# Reading a binder interface, one swap at a time

## The two sequences and the shared surface

The target is a bacterial DUF3467 domain-containing protein, and the binder is a 63-residue minibinder. The structures are all modelled, and each verdict on binding is a prediction drawn from a computed judgement of the interface, not a measurement. Whether any of these designs really binds is unknown.

Target sequence: MSDAKDKKPGLKIHIDPAVATGHYVNFSVVNHSQTEFVLDSAYIQPQAPMAHVRSRLIMNPLYAKRFMQTLQKNIERYEARFGEIVVGDDQDPVTFQ

Starting binder sequence: QGDYYGFSVVLALPIKEQRRLKDQIIALVRAILESRPGMSKEQAEENADRFVEQFEEYLRRNQ

Predicted complex (target, then binder):
Amino acid sequence: MSDAKDKKPGLKIHIDPAVATGHYVNFSVVNHSQTEFVLDSAYIQPQAPMAHVRSRLIMNPLYAKRFMQTLQKNIERYEARFGEIVVGDDQDPVTFQ
Amino acid sequence: QGDYYGFSVVLALPIKEQRRLKDQIIALVRAILESRPGMSKEQAEENADRFVEQFEEYLRRNQ
Repeated sequence: MSDAKDKKPGLKIHIDPAVATGHYVNFSVVNHSQTEFVLDSAYIQPQAPMAHVRSRLIMNPLYAKRFMQTLQKNIERYEARFGEIVVGDDQDPVTFQ
Repeated sequence: QGDYYGFSVVLALPIKEQRRLKDQIIALVRAILESRPGMSKEQAEENADRFVEQFEEYLRRNQ
């Protein structure tokens, strides 16, 4: 039985319905300056053709690094359960400067 | 002002589709960079041009 002290977290939470549904993406750009990393994600619709830019996330460098580590651990758990994700040459990340 | 370093692009399209949609992918990158707050139009154009050179080389190497 929870303590009454735990019933008032002091944080108001709102989840936008569009955020709750999510966006499928198949194209992302990551770049950075000294003070921030920016992740832009889009969906390229090949048959139309059309591109829908879905999000822009701006992260300070420490947060970006922790986010990458968290994603890596989740991918490792996925691979332990379902097998290695095979990344081919045509889907490898391309780095530009 | 900030210099922007290193792009990483993730595509979930086969290389043949990337080649077919080259101009659209380039246009998408230009639009993304030009819309970025804090990036000047000149800097966005320079980074986009650099991307185009590298992307076209990447496509050529992966025929």

The site is mostly strands. On the target, F27, I44, A51 and V53 offer a nonpolar surface, F96 adds an exposed aromatic ring, and D40 and R56 bring charge.

The starting binder meets this surface with three elements. Strand 1 (F7 to L11) runs beside target strands, pairing backbone to backbone with V30, S28, V94 and F96. Helix 1 lays L28 over the target's F27, I44 and A51, and its far end reaches D40 and R56. Helix 2 brings F51, Q54 and F55 to the target's F96.

Each design below alters the template, meaning the best version so far. Try to guess each result before reading on.

## Strand 1, beside the target's strands

What happens if G6N/V9S/I15N puts polar side chains at three places: the loop before strand 1, the strand itself, and the start of helix 1? The design underperforms in silico, so the template stays. Before the swaps, V9 rests against the target's F27 and F96 and I15 against D90, while G6 only grazes its surroundings. Afterwards the model finds no dependable placement for the binder, so there are no new contacts to read. A likely contributor is serine's polarity, a poor match for two phenylalanines, but the three swaps cannot be separated.

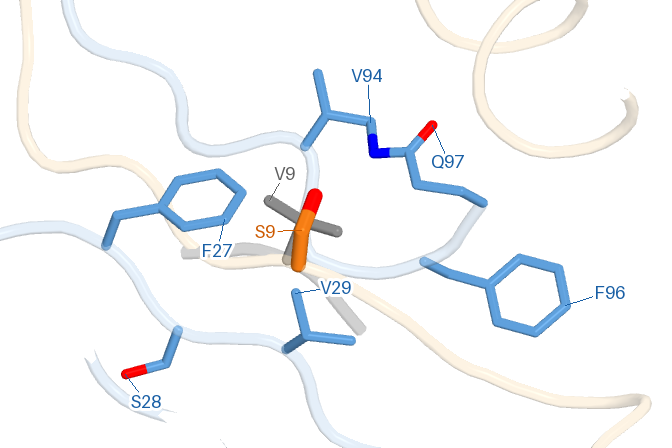
Close-up of V9S, with the old side chain in gray, the new one in orange and target residues including F27, V94 and F96 in blue. Throughout, dashed lines are the polar contacts of just the one model drawn; the description keeps to bonds found in a majority of the models.

Can the strand take larger nonpolar residues while helix 2 loses a charge, as in S8V/V10F/R50S? This design is predicted to be tolerated, with no real change, and the template stays. Positions 8 and 10 keep their backbone pairing with the target's V30 and S28, and F10 also touches S28. R50 gives up its side-chain hydrogen bond to the backbone of Q97, and S50 leans on F96 instead. Contacts from L21, Q54 and F55 also disappear, so gains and losses may roughly cancel.

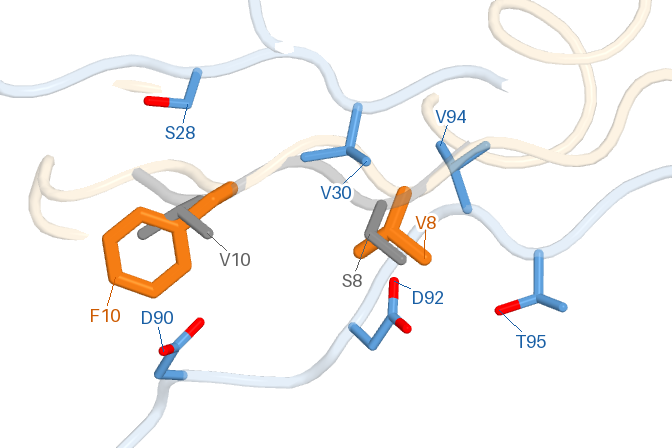
Close-up of S8V and V10F beside the target's S28, V30, V94 and T95.

What if the strand gains polar groups through F7Y/S8D, while E17A trims helix 1? The modelled interface neither improves nor deteriorates, and the template stays. Y7 still touches the target's N31 but exchanges F96, including its backbone pairing, for Q97. D8 keeps its pairing with V30 and adds contact with T95. E17 only grazed P46, so alanine gives up little. New contacts from Y4 to E36 and I32 to F27 may help offset what position 7 loses.

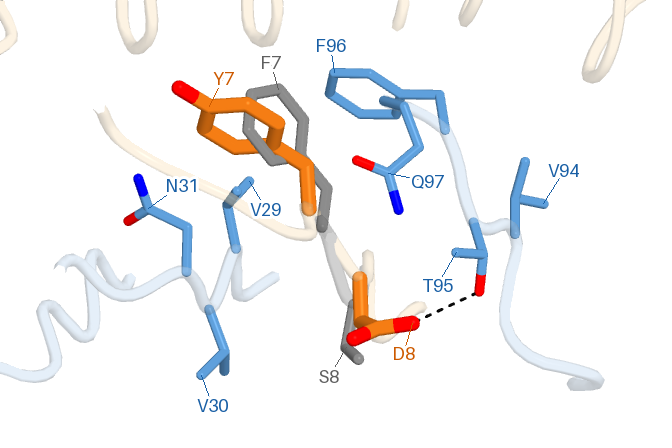
Close-up of F7Y and S8D near the target's V30, N31, T95, F96 and Q97.

## Helix 2, over F96

Does a proline fit in the middle of helix 2, as in F55P? The design is predicted to be tolerated, and the template stays. F55 rests against the target's F96, while P55 reaches nothing. V9 also loses F96, I15 loses D90, and Q54 loses its hydrogen bond to the backbone of Q97. Proline usually disturbs helices, so a neutral verdict is surprising, and the contacts don't explain it.

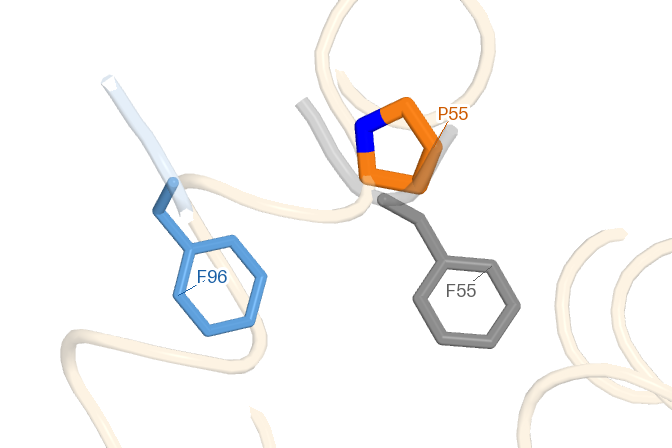
Close-up of F55P beside the target's F96.

## Helix 1, over the nonpolar patch

How does the site respond to F7L/A12R/L28Y, which changes the strand, the loop after it and the centre of helix 1? It is a draw in silico, and the template stays. L7 keeps the contacts of F7. R12 keeps the backbone pairing with the target's N26 but no longer rests against it. Y28 still covers F27, I44 and A51, adds M50, and hydrogen-bonds through its side chain to the backbone of P49, M50 and A51. Tyrosine can pair a nonpolar ring with a polar group, which may be why it fits here, yet the extra contacts bring no predicted gain.

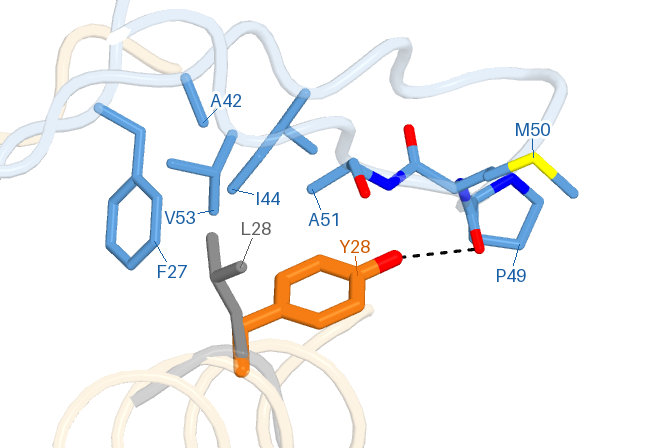
Close-up of L28Y among the target's F27, I44, P49, M50 and A51.

## The end of strand 1 and the turn into helix 1

What does L11I do, when it only changes the shape of a nonpolar side chain at the end of strand 1? It outperforms the template by a wide margin in silico, and I11 is carried forward. Both residues rest against the target's F27, and no other contact changes. The listed contacts therefore don't explain so large a gain. One plausible factor is that isoleucine, branched close to the backbone, generally favors strands more than leucine does.

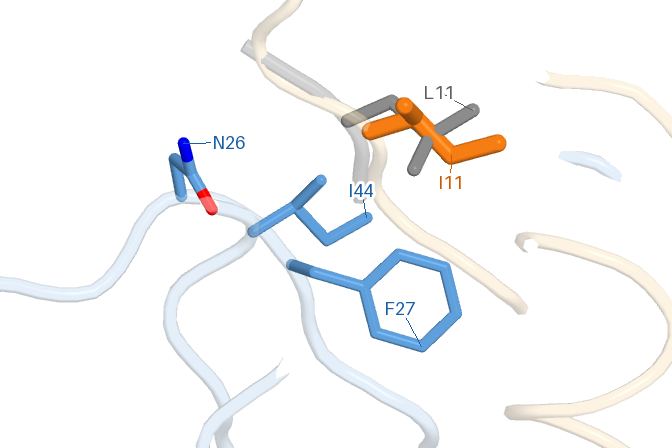
Close-up of L11I near the target's N26, F27 and I44.

Next door, would A12N make use of the polar surroundings? The design is predicted to be tolerated, neither stronger nor weaker, and A12 stays in the template. N12 keeps both the backbone pairing and the contact with the target's N26, and adds a hydrogen bond to Q91. A polar side chain suits polar neighbors, but one more hydrogen bond at this edge doesn't shift the prediction.

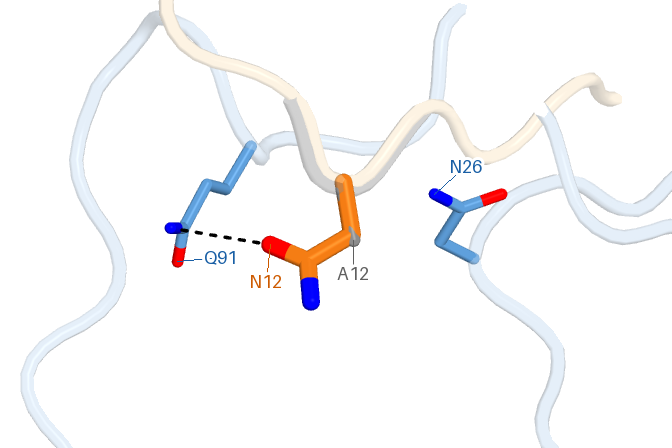
Close-up of A12N beside the target's N26 and Q91.

Does the loop need its proline, or will P14S do? The modelled interface holds steady, and the template keeps P14. Either residue only grazes the target's D90, so there is probably little here for a swap to win or lose.

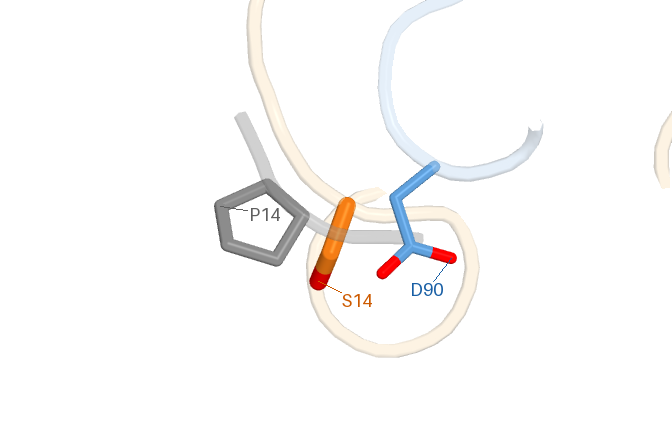
Close-up of P14S near the target's D90.

What if nonpolar bulk is added in two places with V10I/Q24L, alongside G2K near the binder's start? This design is predicted to be advantageous, and all three swaps join the template. I10 keeps its pairing with the target's S28 and now rests against it too. L24 settles on P49 and M50, where Q24 only grazed P49, and L28 gains A42. K2, like G2, has no steady contact. Leucine's nonpolar side chain suits P49 and M50, though the trio's gain cannot be assigned to any one swap.

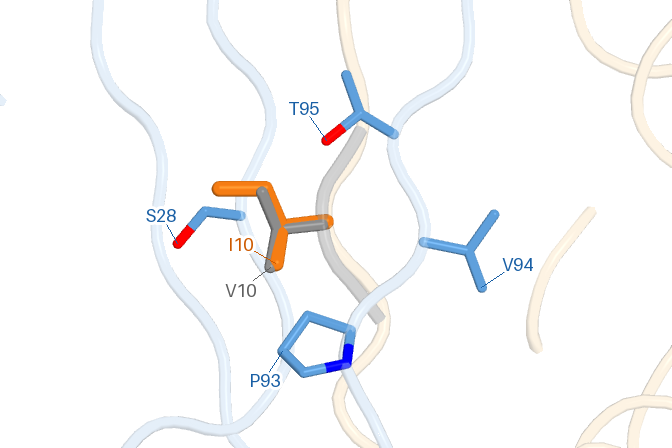
Close-up of V10I near the target's S28, P93, V94 and T95.

## Aromatic rings at the loop and both helices

How do Y5F/L28F/F51Q fare, with one ring losing its hydroxyl, one ring added and one ring removed? The design is expected to be a much weaker binder, and the template stays. F5 keeps every contact Y5 had with the target's H32. F28 holds F27, A42 and A51 but trades I44 for V53, while I32 loses V53. Q51 drops the contact with F96 altogether. Replacing an aromatic side chain with a polar one beside F96 is a plausible cause, but no variant here isolates it from L28F.

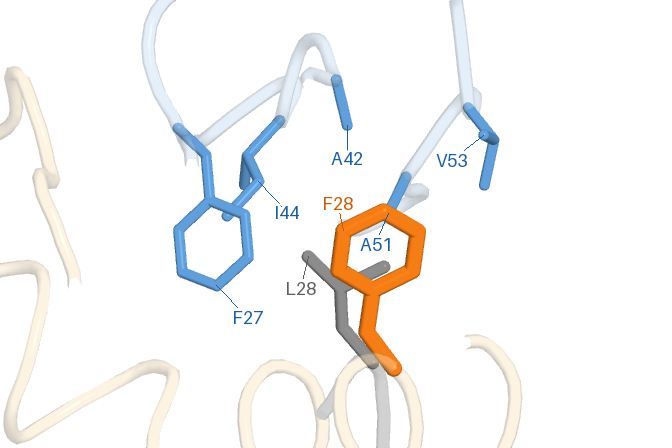
Close-up of L28F among the target's F27, A42, I44, A51 and V53.

Can helix 2 carry a negative charge near F96, as in Q54D? The swap is predicted to be tolerated, and Q54 stays in the template. Q54 rests against the target's F96, whereas D54 merely skims F96 and Q97. I15 loses D90, and I11 gains V94. The contact at position 54 appears to be one the modelled interface can spare.

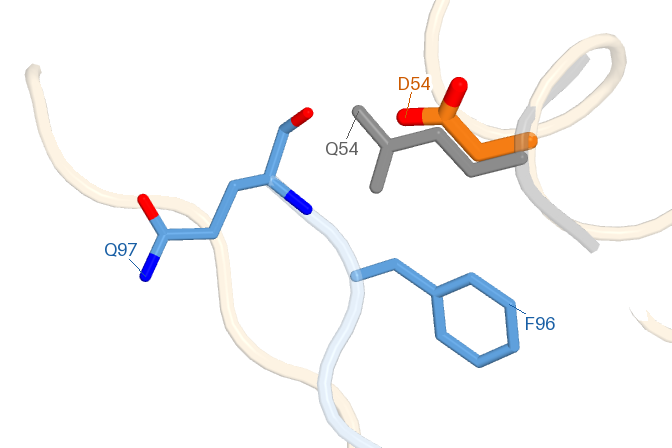
Close-up of Q54D beside the target's F96 and Q97.

## Strand 1 again, with larger side chains

What if three neighbors all grow, through G6I/S8E/I10F? The result is level with the template, which stays. I6 rests against the target's Q97. E8 keeps its pairing with V30 and adds P93 and T95, with a hydrogen bond to T95. F10 keeps its pairing with S28 but leans on Q91 instead. Against these gains, Y5 loses both its backbone pairing and its packing with H32, which may explain why the extra contacts bring no advantage.

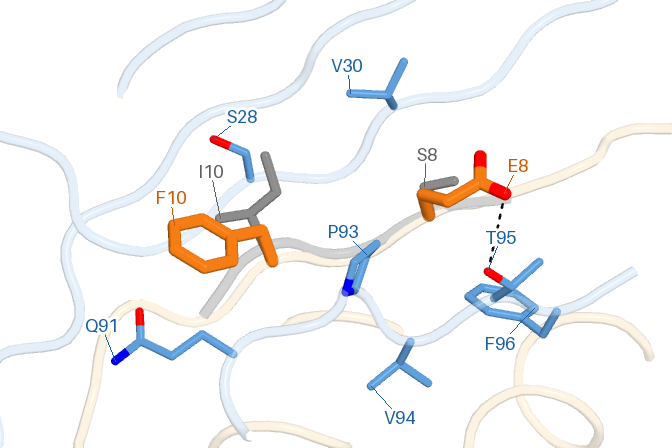
Close-up of S8E and I10F near the target's S28, V30, Q91, P93 and T95.

Does charge at the turn matter, as in P14K/I15E with V29I further along helix 1? The modelled interface shows no meaningful change, and the template stays. K14 grazes the target's D90 and Q91 just as P14 does. E15 only skims D90, where I15 rested against it, as might be expected when two negative charges meet. I29 keeps the contact with F27. This edge seems to contribute little to the prediction.

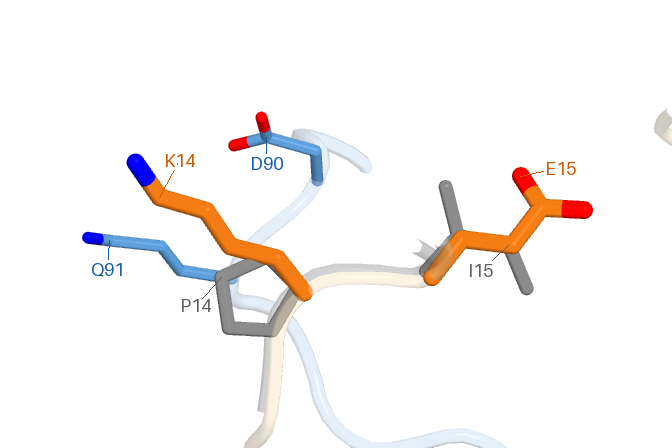
Close-up of P14K and I15E near the target's D90 and Q91.

What follows from F7M/A12N/Y58F, which touches the strand, the loop after it and helix 2? The design outperforms the template in silico, and all three swaps are carried forward. In the template, F7 rests against the target's V29 and N31; M7 keeps both and adds F96, with backbone pairing. N12 holds on to N26, while F58 loses the contact Y58 made with V94. Methionine's flexible nonpolar side chain may suit this spot. A12N alone was neutral on an earlier template, but F7M and Y58F are not separated.

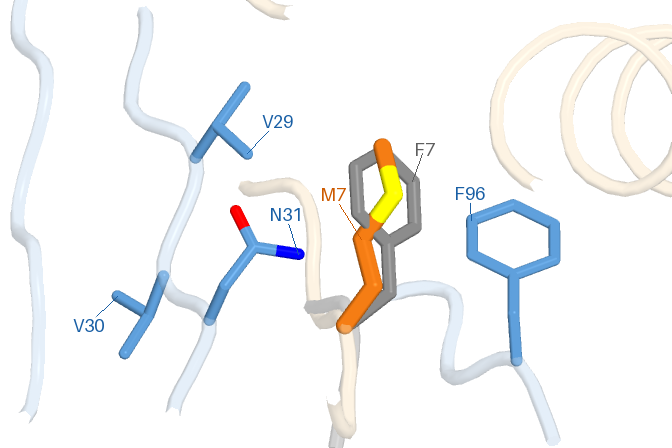
Close-up of F7M beside the target's V29, V30, N31 and F96.

## The loop before strand 1, and the edges

What does G6I do by itself? It is predicted to be damaging, and G6 stays in the template. I6 actually gains contact and backbone pairing with the target's H32. Meanwhile Y5 loses its packing on H32, I32 loses F27, and R36 exchanges its salt bridge with D40 for one with E36. Glycine has no side chain, so the added bulk may push neighboring contacts aside.

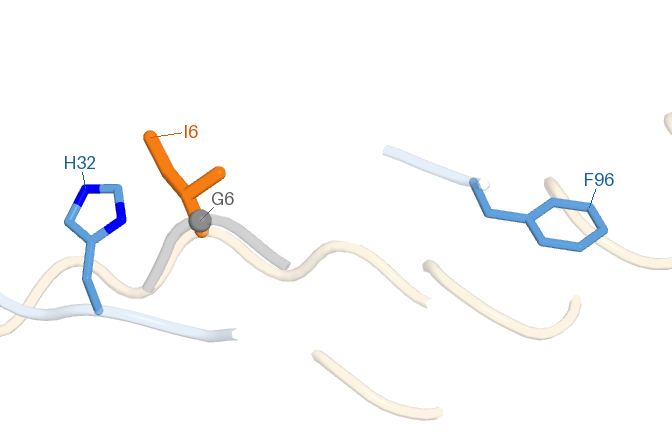
Close-up of G6I near the target's H32 and F96.

Will helix 1 accept a proline near its start, in K16P? The design is predicted to be tolerated, and the template keeps K16. Neither residue has a steady contact with the target, so nothing is lost at the interface. Proline is also generally easier to place in a helix's first turn than in its middle.

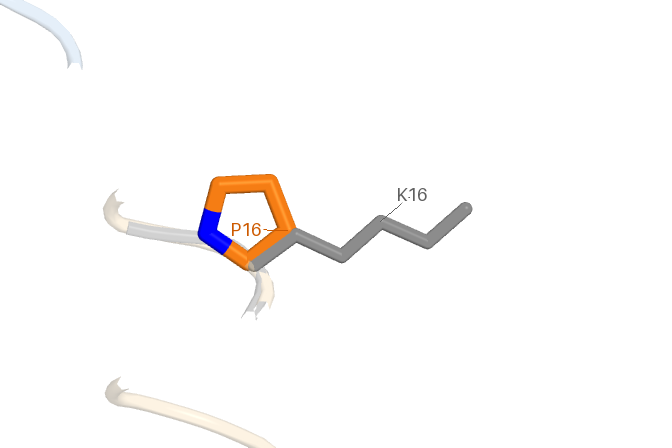
Close-up of K16P, with no target residue close enough to be drawn.

Finally, can a larger ring in the opening loop find a partner, as in Y4W? The modelled interface neither gains nor loses, and the template keeps Y4. Y4 has no steady contact, while W4 reaches the target's N31, H32, S33 and V38. In exchange, M7 loses N31 and R36 loses its packing on R56, so the new contacts may simply replace old ones.

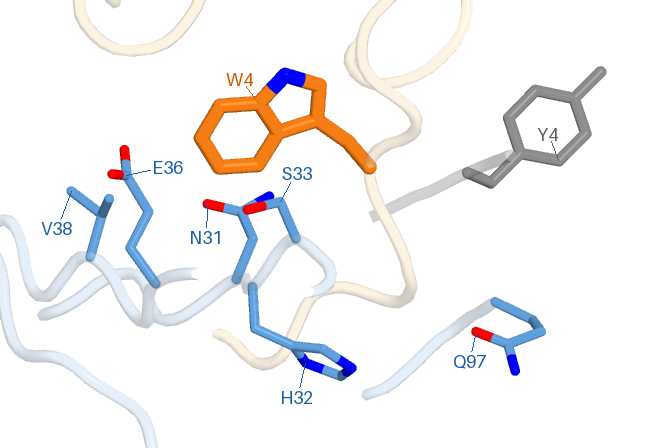
Close-up of Y4W near the target's N31, H32, S33 and V38.

## The assembled interface

The best design overall combines G2K, F7M, V10I, L11I, A12N, Q24L and Y58F. It is predicted to be a far stronger binder than the starting design.

Final binder sequence: QKDYYGMSVIINLPIKEQRRLKDLIIALVRAILESRPGMSKEQAEENADRFVEQFEEFLRRNQ

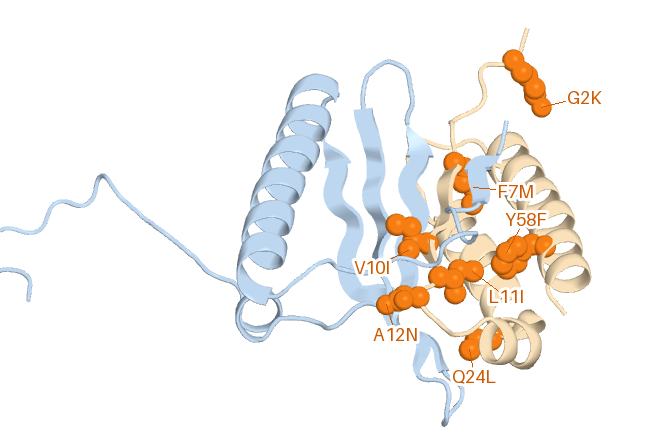
The whole final complex, with the target in pale blue, the binder in pale orange and the side chains that differ from the start as orange spheres.

## What this target wants from a binder

The predictions favor a strand that pairs with the target's backbone and presents nonpolar side chains to F27 and F96. Position 11 gives the clearest lesson: isoleucine is strongly preferred to leucine, even though the contacts look the same. Isoleucine at 10 and methionine at 7 also belong to winning designs, but each arrived in company. Valine at 9 touches F27 in the final model, and serine there appears only in a losing trio.

Position 8 is permissive, with valine, aspartate and glutamate all appearing in neutral designs. Position 12 accepts asparagine beside the target's N26.

On helix 1, nonpolar residues at 21, 24 and 28 cover P46, P49, M50 and the F27, I44 and A51 patch. Leucine at 24 comes from a winning trio. At 28, leucine is the safest choice: tyrosine is neutral in one group, while phenylalanine sits in a badly losing one. Further along, S35 and R36 meet R56 and D40 through polar and charged contacts, which no swap here tests.

On helix 2, an aromatic residue at 51 suits F96, though its loss was never tested alone. Positions 54 and 55 look more forgiving.

What to avoid is mainly bulk at position 6. Isoleucine alone is predicted to hurt there, although it passed in one larger combination. Polar replacements facing F27 or F96 also look risky, with less certainty. Positions 4, 14 and 16 leave more freedom, and new contacts there don't guarantee a better prediction.